Side-chain requirements for an antibody against a LysR family regulator

The target was a LysR family transcriptional regulator from Lactobacillaceae, represented by a sequence that may be a single domain of the protein. The site was largely helical and combined charged and aliphatic side chains with a tyrosine in an adjoining loop.

Target sequence: MNLDQLKVFLTVSELGSFQKAAQANYVSQRAISQQMKRLEDELGVKLFIRGKNRVQLTSAGIFLKSAAKLF

Starting antibody Fv: VH: EVQLVESGGGLVKPGGSLKLSCAASGFLFLVFSMSWVRQSPEKRLEWVATIKDNPSNTYYPDSVKGRFTISRDNAKNTLYLQMSSLRSDDTAIYYCTRHLINQWIITYWGQGTILTVSS VL: DIVVTQSPKFMSTSAGDRVSITCKARQDIRNNLNWYQQKPGQSPKLLIYRASIRYTGVPDRFTGSGSGTDFTLTISSVQSEDVADYFCQQDYRGTLTFGAGTKLELK

All structures and binding effects described here were computed, and would have to be confirmed by experiment. Numbering is sequential along each chain; antibody residues are marked VH or VL, and unmarked residues belong to the target. Each design was made from, and compared with, the best so far, termed the incumbent.

The first design was VH p.Gly26Ser/p.Phe27Ile/p.Ile101Val. The original CDR-H1 glycine and phenylalanine grazed Lys69, while the CDR-H3 isoleucine lay against Lys7 and Leu10. Predicted affinity fell sharply, and no reliable binding arrangement emerged. Shortening the isoleucine may have loosened its packing, but the CDR-H1 changes could also have been responsible.

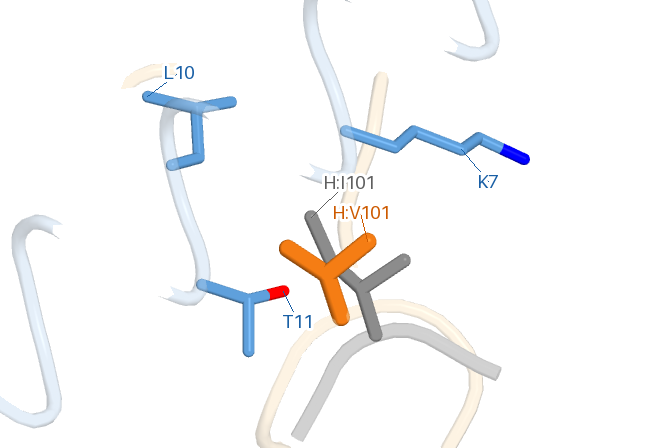
VH p.Ile101Val beside Lys7, Leu10 and Thr11, with the old side chain in gray, the new one in orange and target residues in blue. These views use one predicted model apiece and draw its polar contacts as dashes; the discussion ignores those that don't recur across predictions.

VH p.Val31Ile enlarged a CDR-H1 residue that rested on Lys7. Predicted affinity was essentially unchanged, and the starting antibody remained the incumbent. Isoleucine made the same contact, suggesting that the extra carbon was accommodated but added little.

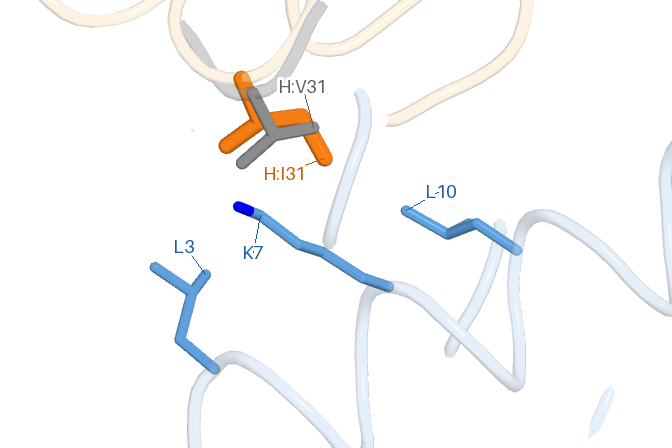
VH p.Val31Ile with Leu3, Lys7 and Leu10.

In CDR-H3, VH p.Thr107Ser replaced a threonine hydrogen-bonded to Glu14. The modelled interface deteriorated severely, and the antibody could not be placed with confidence. Since serine retains a hydroxyl, threonine's methyl group may have been needed to orient the bond or support the loop.

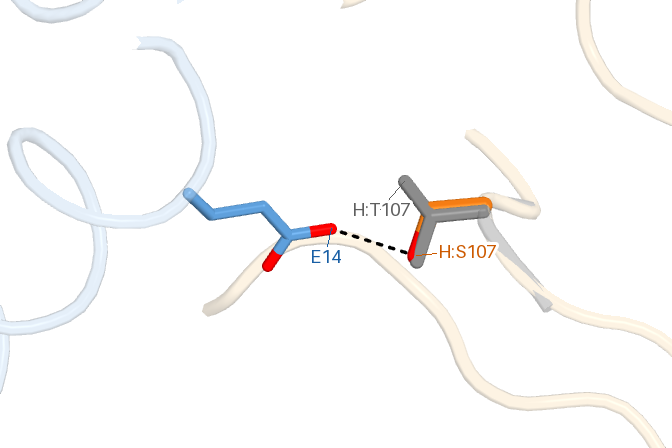
VH p.Thr107Ser with Glu14.

The next design combined VH p.Arg98Tyr with VL p.Ile53Asn/p.Arg54Trp. VH Arg98, in CDR-H3, formed a salt bridge with Glu14; in CDR-L2, VL Ile53 lay against Lys20 and Gln23, and VL Arg54 made a backbone hydrogen bond to Lys20. The combination was predicted to weaken binding greatly and gave no dependable complex. Removing the charge opposite Glu14 was a plausible cause, although it was not tested separately.

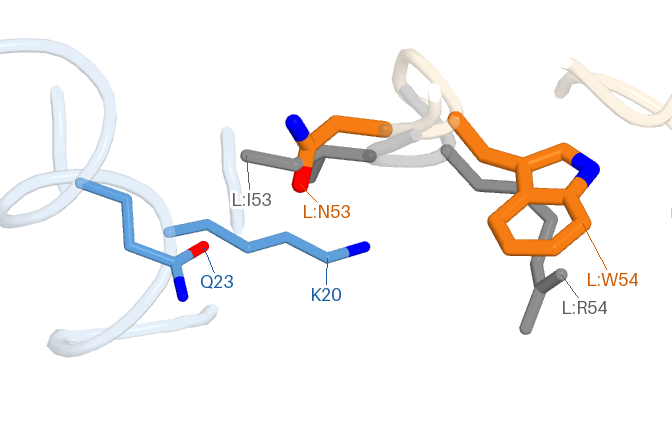
VL p.Ile53Asn/p.Arg54Trp with Lys20 and Gln23.

VL p.Arg50Ser removed a CDR-L2 arginine that lay against Tyr26 and hydrogen-bonded to both that residue and the Ala24 backbone. Predicted affinity stayed about level, and the incumbent stood. Serine made no persistent contact, and the VH Gln103–Asn25 and VL Asn32–Tyr26 hydrogen bonds disappeared, as did VL Ile53 packing with Gln23. The contacts did not explain why these losses cost so little.

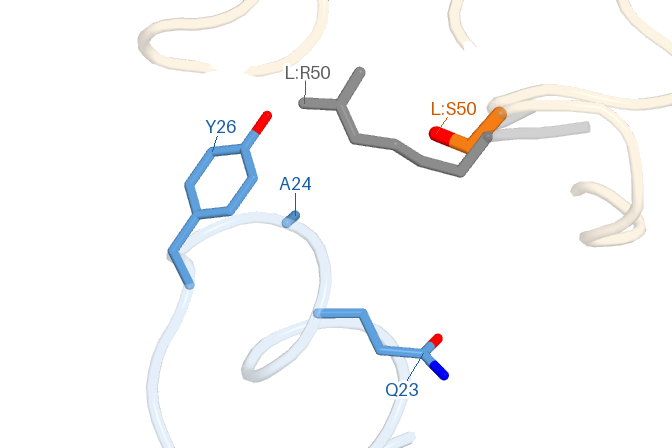
VL p.Arg50Ser with Gln23, Ala24 and Tyr26.

VH p.Ile101Ser put a small polar residue in place of the isoleucine that met Lys7 and Leu10. Predicted affinity dropped steeply, leaving the binding arrangement uncertain. Serine presumably could not cover the leucine and the aliphatic stem of the lysine.

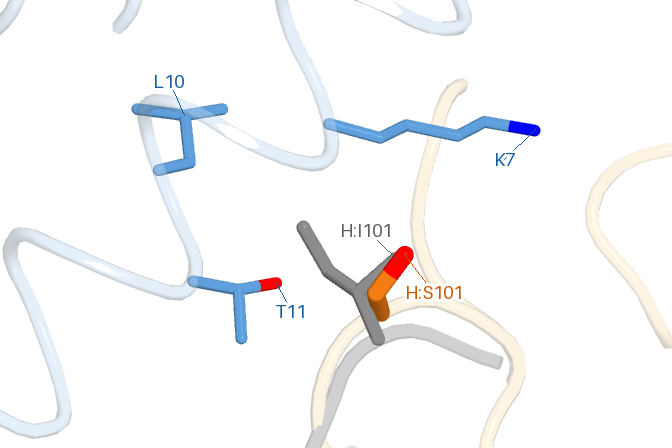
VH p.Ile101Ser with Lys7, Leu10 and Thr11.

At the adjacent position, VH p.Leu100Phe exchanged a leucine nestled against Glu14 and Leu15 for an aromatic residue. This was predicted to weaken binding substantially, and no credible complex was obtained. As both residues are hydrophobic, the larger, flat ring probably fitted the space poorly.

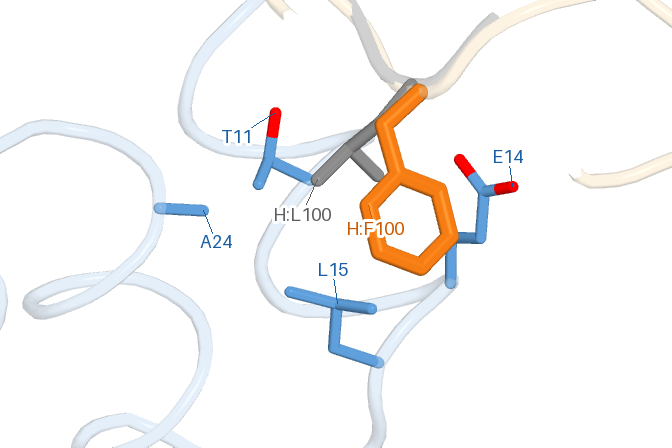
VH p.Leu100Phe with Thr11, Glu14, Leu15 and Ala24.

VH p.Leu100Trp was then combined with VL p.Asn32Tyr/p.Tyr49Met. Besides that leucine, these changes replaced a CDR-L1 asparagine hydrogen-bonded to Tyr26 and a framework tyrosine resting on Leu15. The modelled interface deteriorated markedly, again without a trustworthy placement. This agreed with limited room at VH position 100, although the VL changes may have contributed.

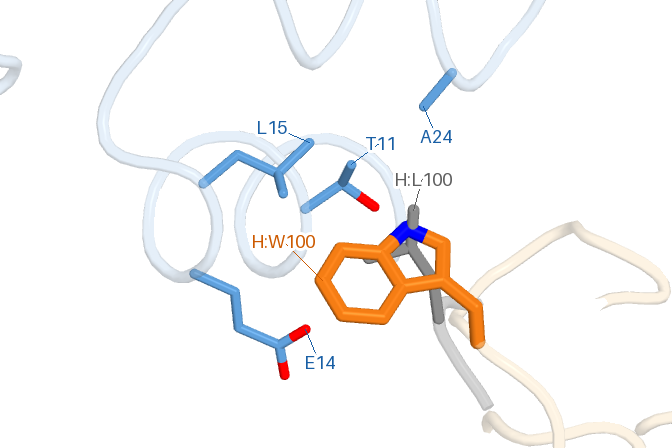
VH p.Leu100Trp with Thr11, Glu14, Leu15 and Ala24.

VL p.Tyr55Phe deleted the hydroxyl from a CDR-L2 tyrosine that hydrogen-bonded to Glu14 and lay across Glu14 and Leu15. Predicted affinity fell a long way. Phenylalanine retained only the Leu15 contact, while VH Leu100 parted from Glu14 and VL Asn32 lost its bond to Tyr26. The hydroxyl therefore appeared to secure the glutamate and help seat the surrounding interface.

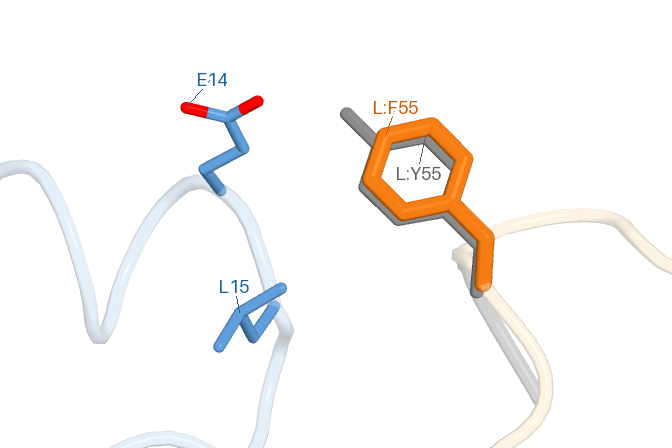
VL p.Tyr55Phe with Glu14 and Leu15.

VH p.Gln103Asn shortened a CDR-H3 glutamine that hydrogen-bonded to Asn25 and the Ala24 backbone. Predicted affinity rose, and this design became the incumbent. Asparagine kept only the bond to Asn25, but VL Arg50 gained packing against Ala24. The shorter amide may have allowed a closer fit that outweighed the lost bond.

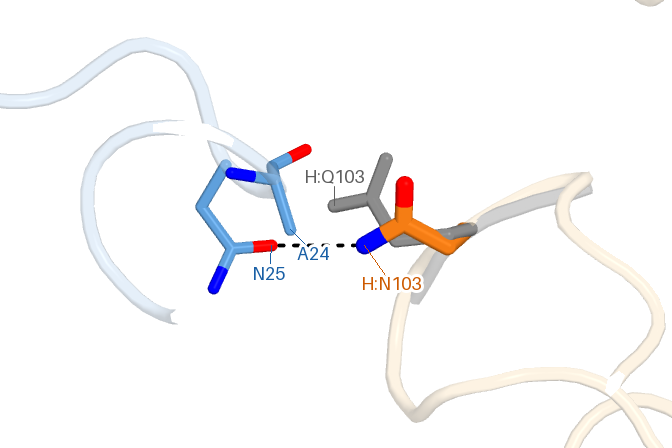
VH p.Gln103Asn with Ala24 and Asn25.

On this background, VL p.Asn32Arg replaced the CDR-L1 asparagine bonded to Tyr26. No appreciable shift in affinity was predicted, and the change was not retained. Arginine only brushed Tyr26, and VL Arg50 lost its packing with Ala24, suggesting that neither the original bond nor that packing was decisive.

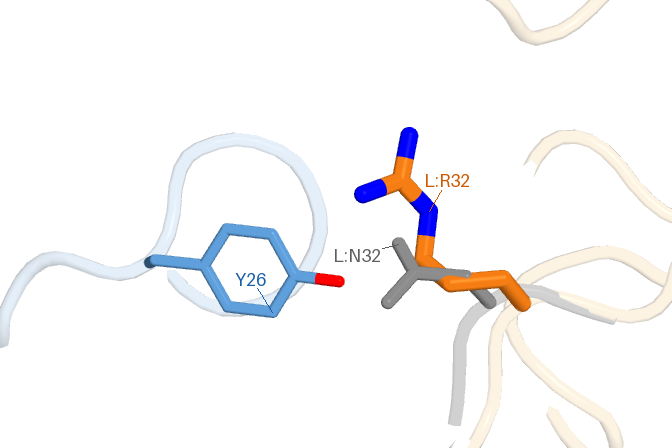
VL p.Asn32Arg with Tyr26.

Another design joined VH p.Asn102Asp to VL p.Asn32Arg/p.Ile53Leu. VH Asn102, in CDR-H3, had marginal contact with Lys7 and Asn25, VL Asn32 bonded to Tyr26, and VL Ile53 met Lys20 and Gln23. Together the changes were predicted to strengthen binding, and all were carried into the new incumbent. The aspartate settled against Lys7 and formed a salt bridge with it, the arginine skimmed Tyr26, and the leucine retained only the Gln23 contact. The added charge pair was an attractive explanation, since the arginine alone had been neutral, but its effect could not be separated from those of the accompanying changes.

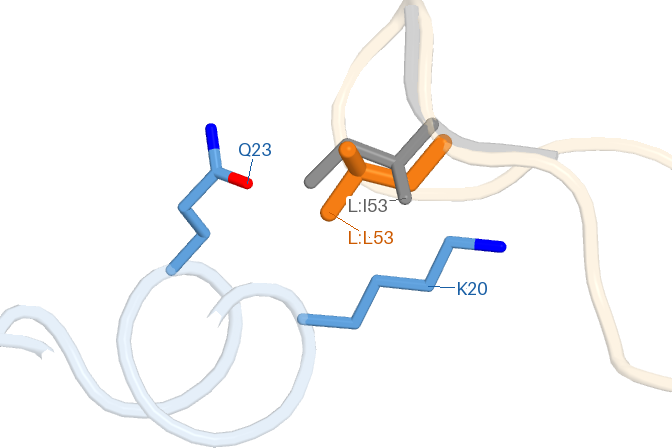
VL p.Ile53Leu with Lys20 and Gln23.

VH p.Phe32Val reduced a CDR-H1 side chain that was only just in contact with Glu14. The modelled interface was of comparable quality, and the incumbent was kept. Valine had no lasting target contact, while VH Leu28 gained packing against Leu10. The ring may have contributed little, or the new contact may have compensated.

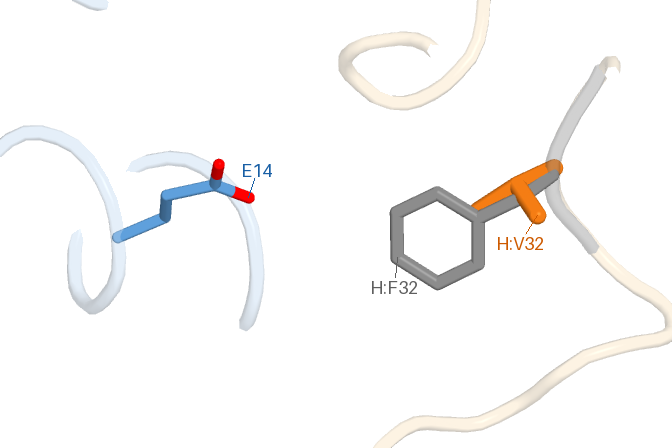
VH p.Phe32Val with Glu14.

VH p.Ile101Leu was next paired with VL p.Leu53Ile/p.Tyr55Phe. The outgoing isoleucine met Lys7 and Leu10, the leucine met Gln23, and the tyrosine bonded to Glu14 while covering it and Leu15. Predicted affinity declined heavily, and no convincing arrangement was found. Loss of the tyrosine hydroxyl, already costly alone, could have sufficed, so the tolerance for leucine at VH position 101 remained unknown.

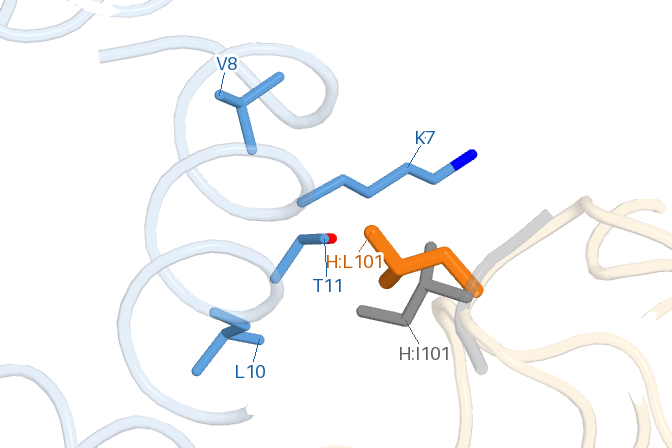
VH p.Ile101Leu with Lys7, Val8, Leu10 and Thr11.

VL p.Tyr55His substituted a smaller, polar ring for the same tyrosine at Glu14 and Leu15. The change was predicted to weaken binding. Histidine made only glancing contact with either residue, although VL Thr56 gained a hydrogen bond to the Leu15 backbone. Taken with phenylalanine, this suggested a need for both ring packing and a donor long enough to reach Glu14.

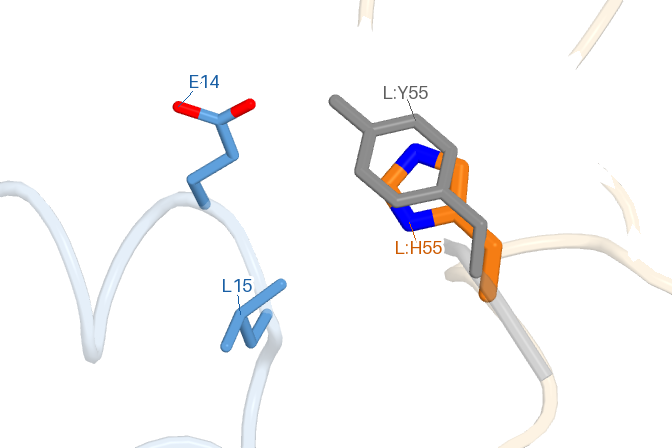
VL p.Tyr55His with Glu14 and Leu15.

VL p.Tyr49Asn altered the framework tyrosine lying on Leu15. The modelled interface deteriorated. Asparagine maintained no target contact, and VL Arg50 no longer packed with Ala24. A short amide was probably unable to shield the leucine as the ring had done.

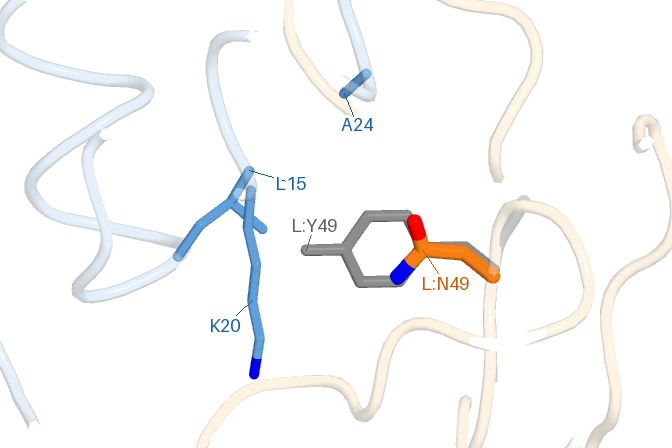
VL p.Tyr49Asn with Leu15, Lys20 and Ala24.

VH p.Gly26Trp/p.Phe27Glu was combined with VL p.Thr56Lys. The CDR-H1 residues lightly touched Lys69, and the CDR-L2 threonine hydrogen-bonded to the Glu14 backbone. Predicted affinity fell considerably. Tryptophan found no stable partner, glutamate lay against Lys69 without a salt bridge, and the new lysine scarcely reached Glu14. The lost hydrogen bond or a distorted CDR-H1 could have accounted for the decline.

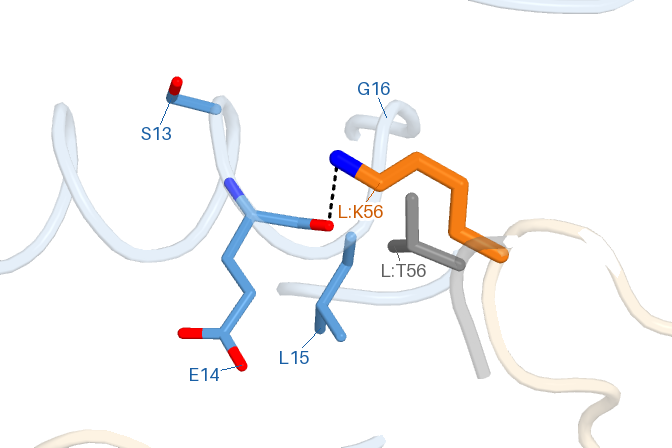
VL p.Thr56Lys with Ser13, Glu14, Leu15 and Gly16.

The best design overall thus carried VH p.Asn102Asp/p.Gln103Asn and VL p.Asn32Arg/p.Ile53Leu. Its interface was modelled with confidence, and its predicted affinity was far above that of the starting antibody.

Final antibody Fv: VH: EVQLVESGGGLVKPGGSLKLSCAASGFLFLVFSMSWVRQSPEKRLEWVATIKDNPSNTYYPDSVKGRFTISRDNAKNTLYLQMSSLRSDDTAIYYCTRHLIDNWIITYWGQGTILTVSS VL: DIVVTQSPKFMSTSAGDRVSITCKARQDIRNRLNWYQQKPGQSPKLLIYRASLRYTGVPDRFTGSGSGTDFTLTISSVQSEDVADYFCQQDYRGTLTFGAGTKLELK

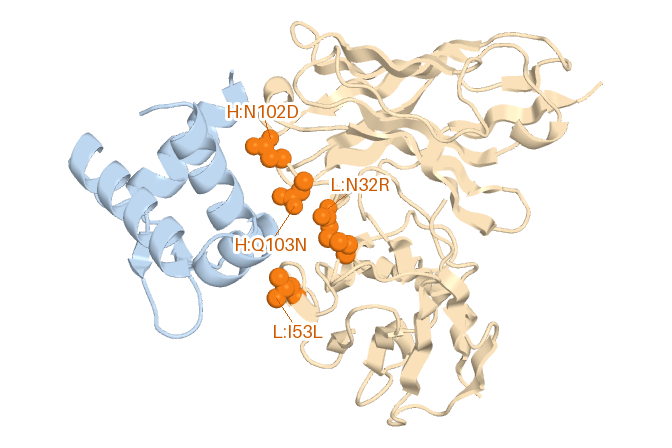
The whole final complex, with the target in pale blue, the antibody in pale orange and side chains differing from the start as orange spheres.

Taken together, the predictions favored a binder centered on Glu14 and Leu15. The glutamate was held by the hydroxyls of VH Thr107 and VL Tyr55, a salt bridge from VH Arg98 and a bond from VL Thr56 to its backbone, although the latter two residues were changed only in combinations. Leu15 was best covered by aliphatic VH Leu100 and the rings of VL Tyr49 and Tyr55. Lys7 and Leu10 favored hydrophobic VH Ile101, with VH Asp53 and Asp102 pairing with the lysine's charge, and Asn25 favored the short amide of VH Asn103. VH positions 31 and 32 and VL positions 32 and 50 tolerated the substitutions tried. The predictions argued against an aromatic residue at VH position 100, small polar residues at VH position 101 or VL position 49, and even seemingly conservative replacements of VH Thr107 or VL Tyr55.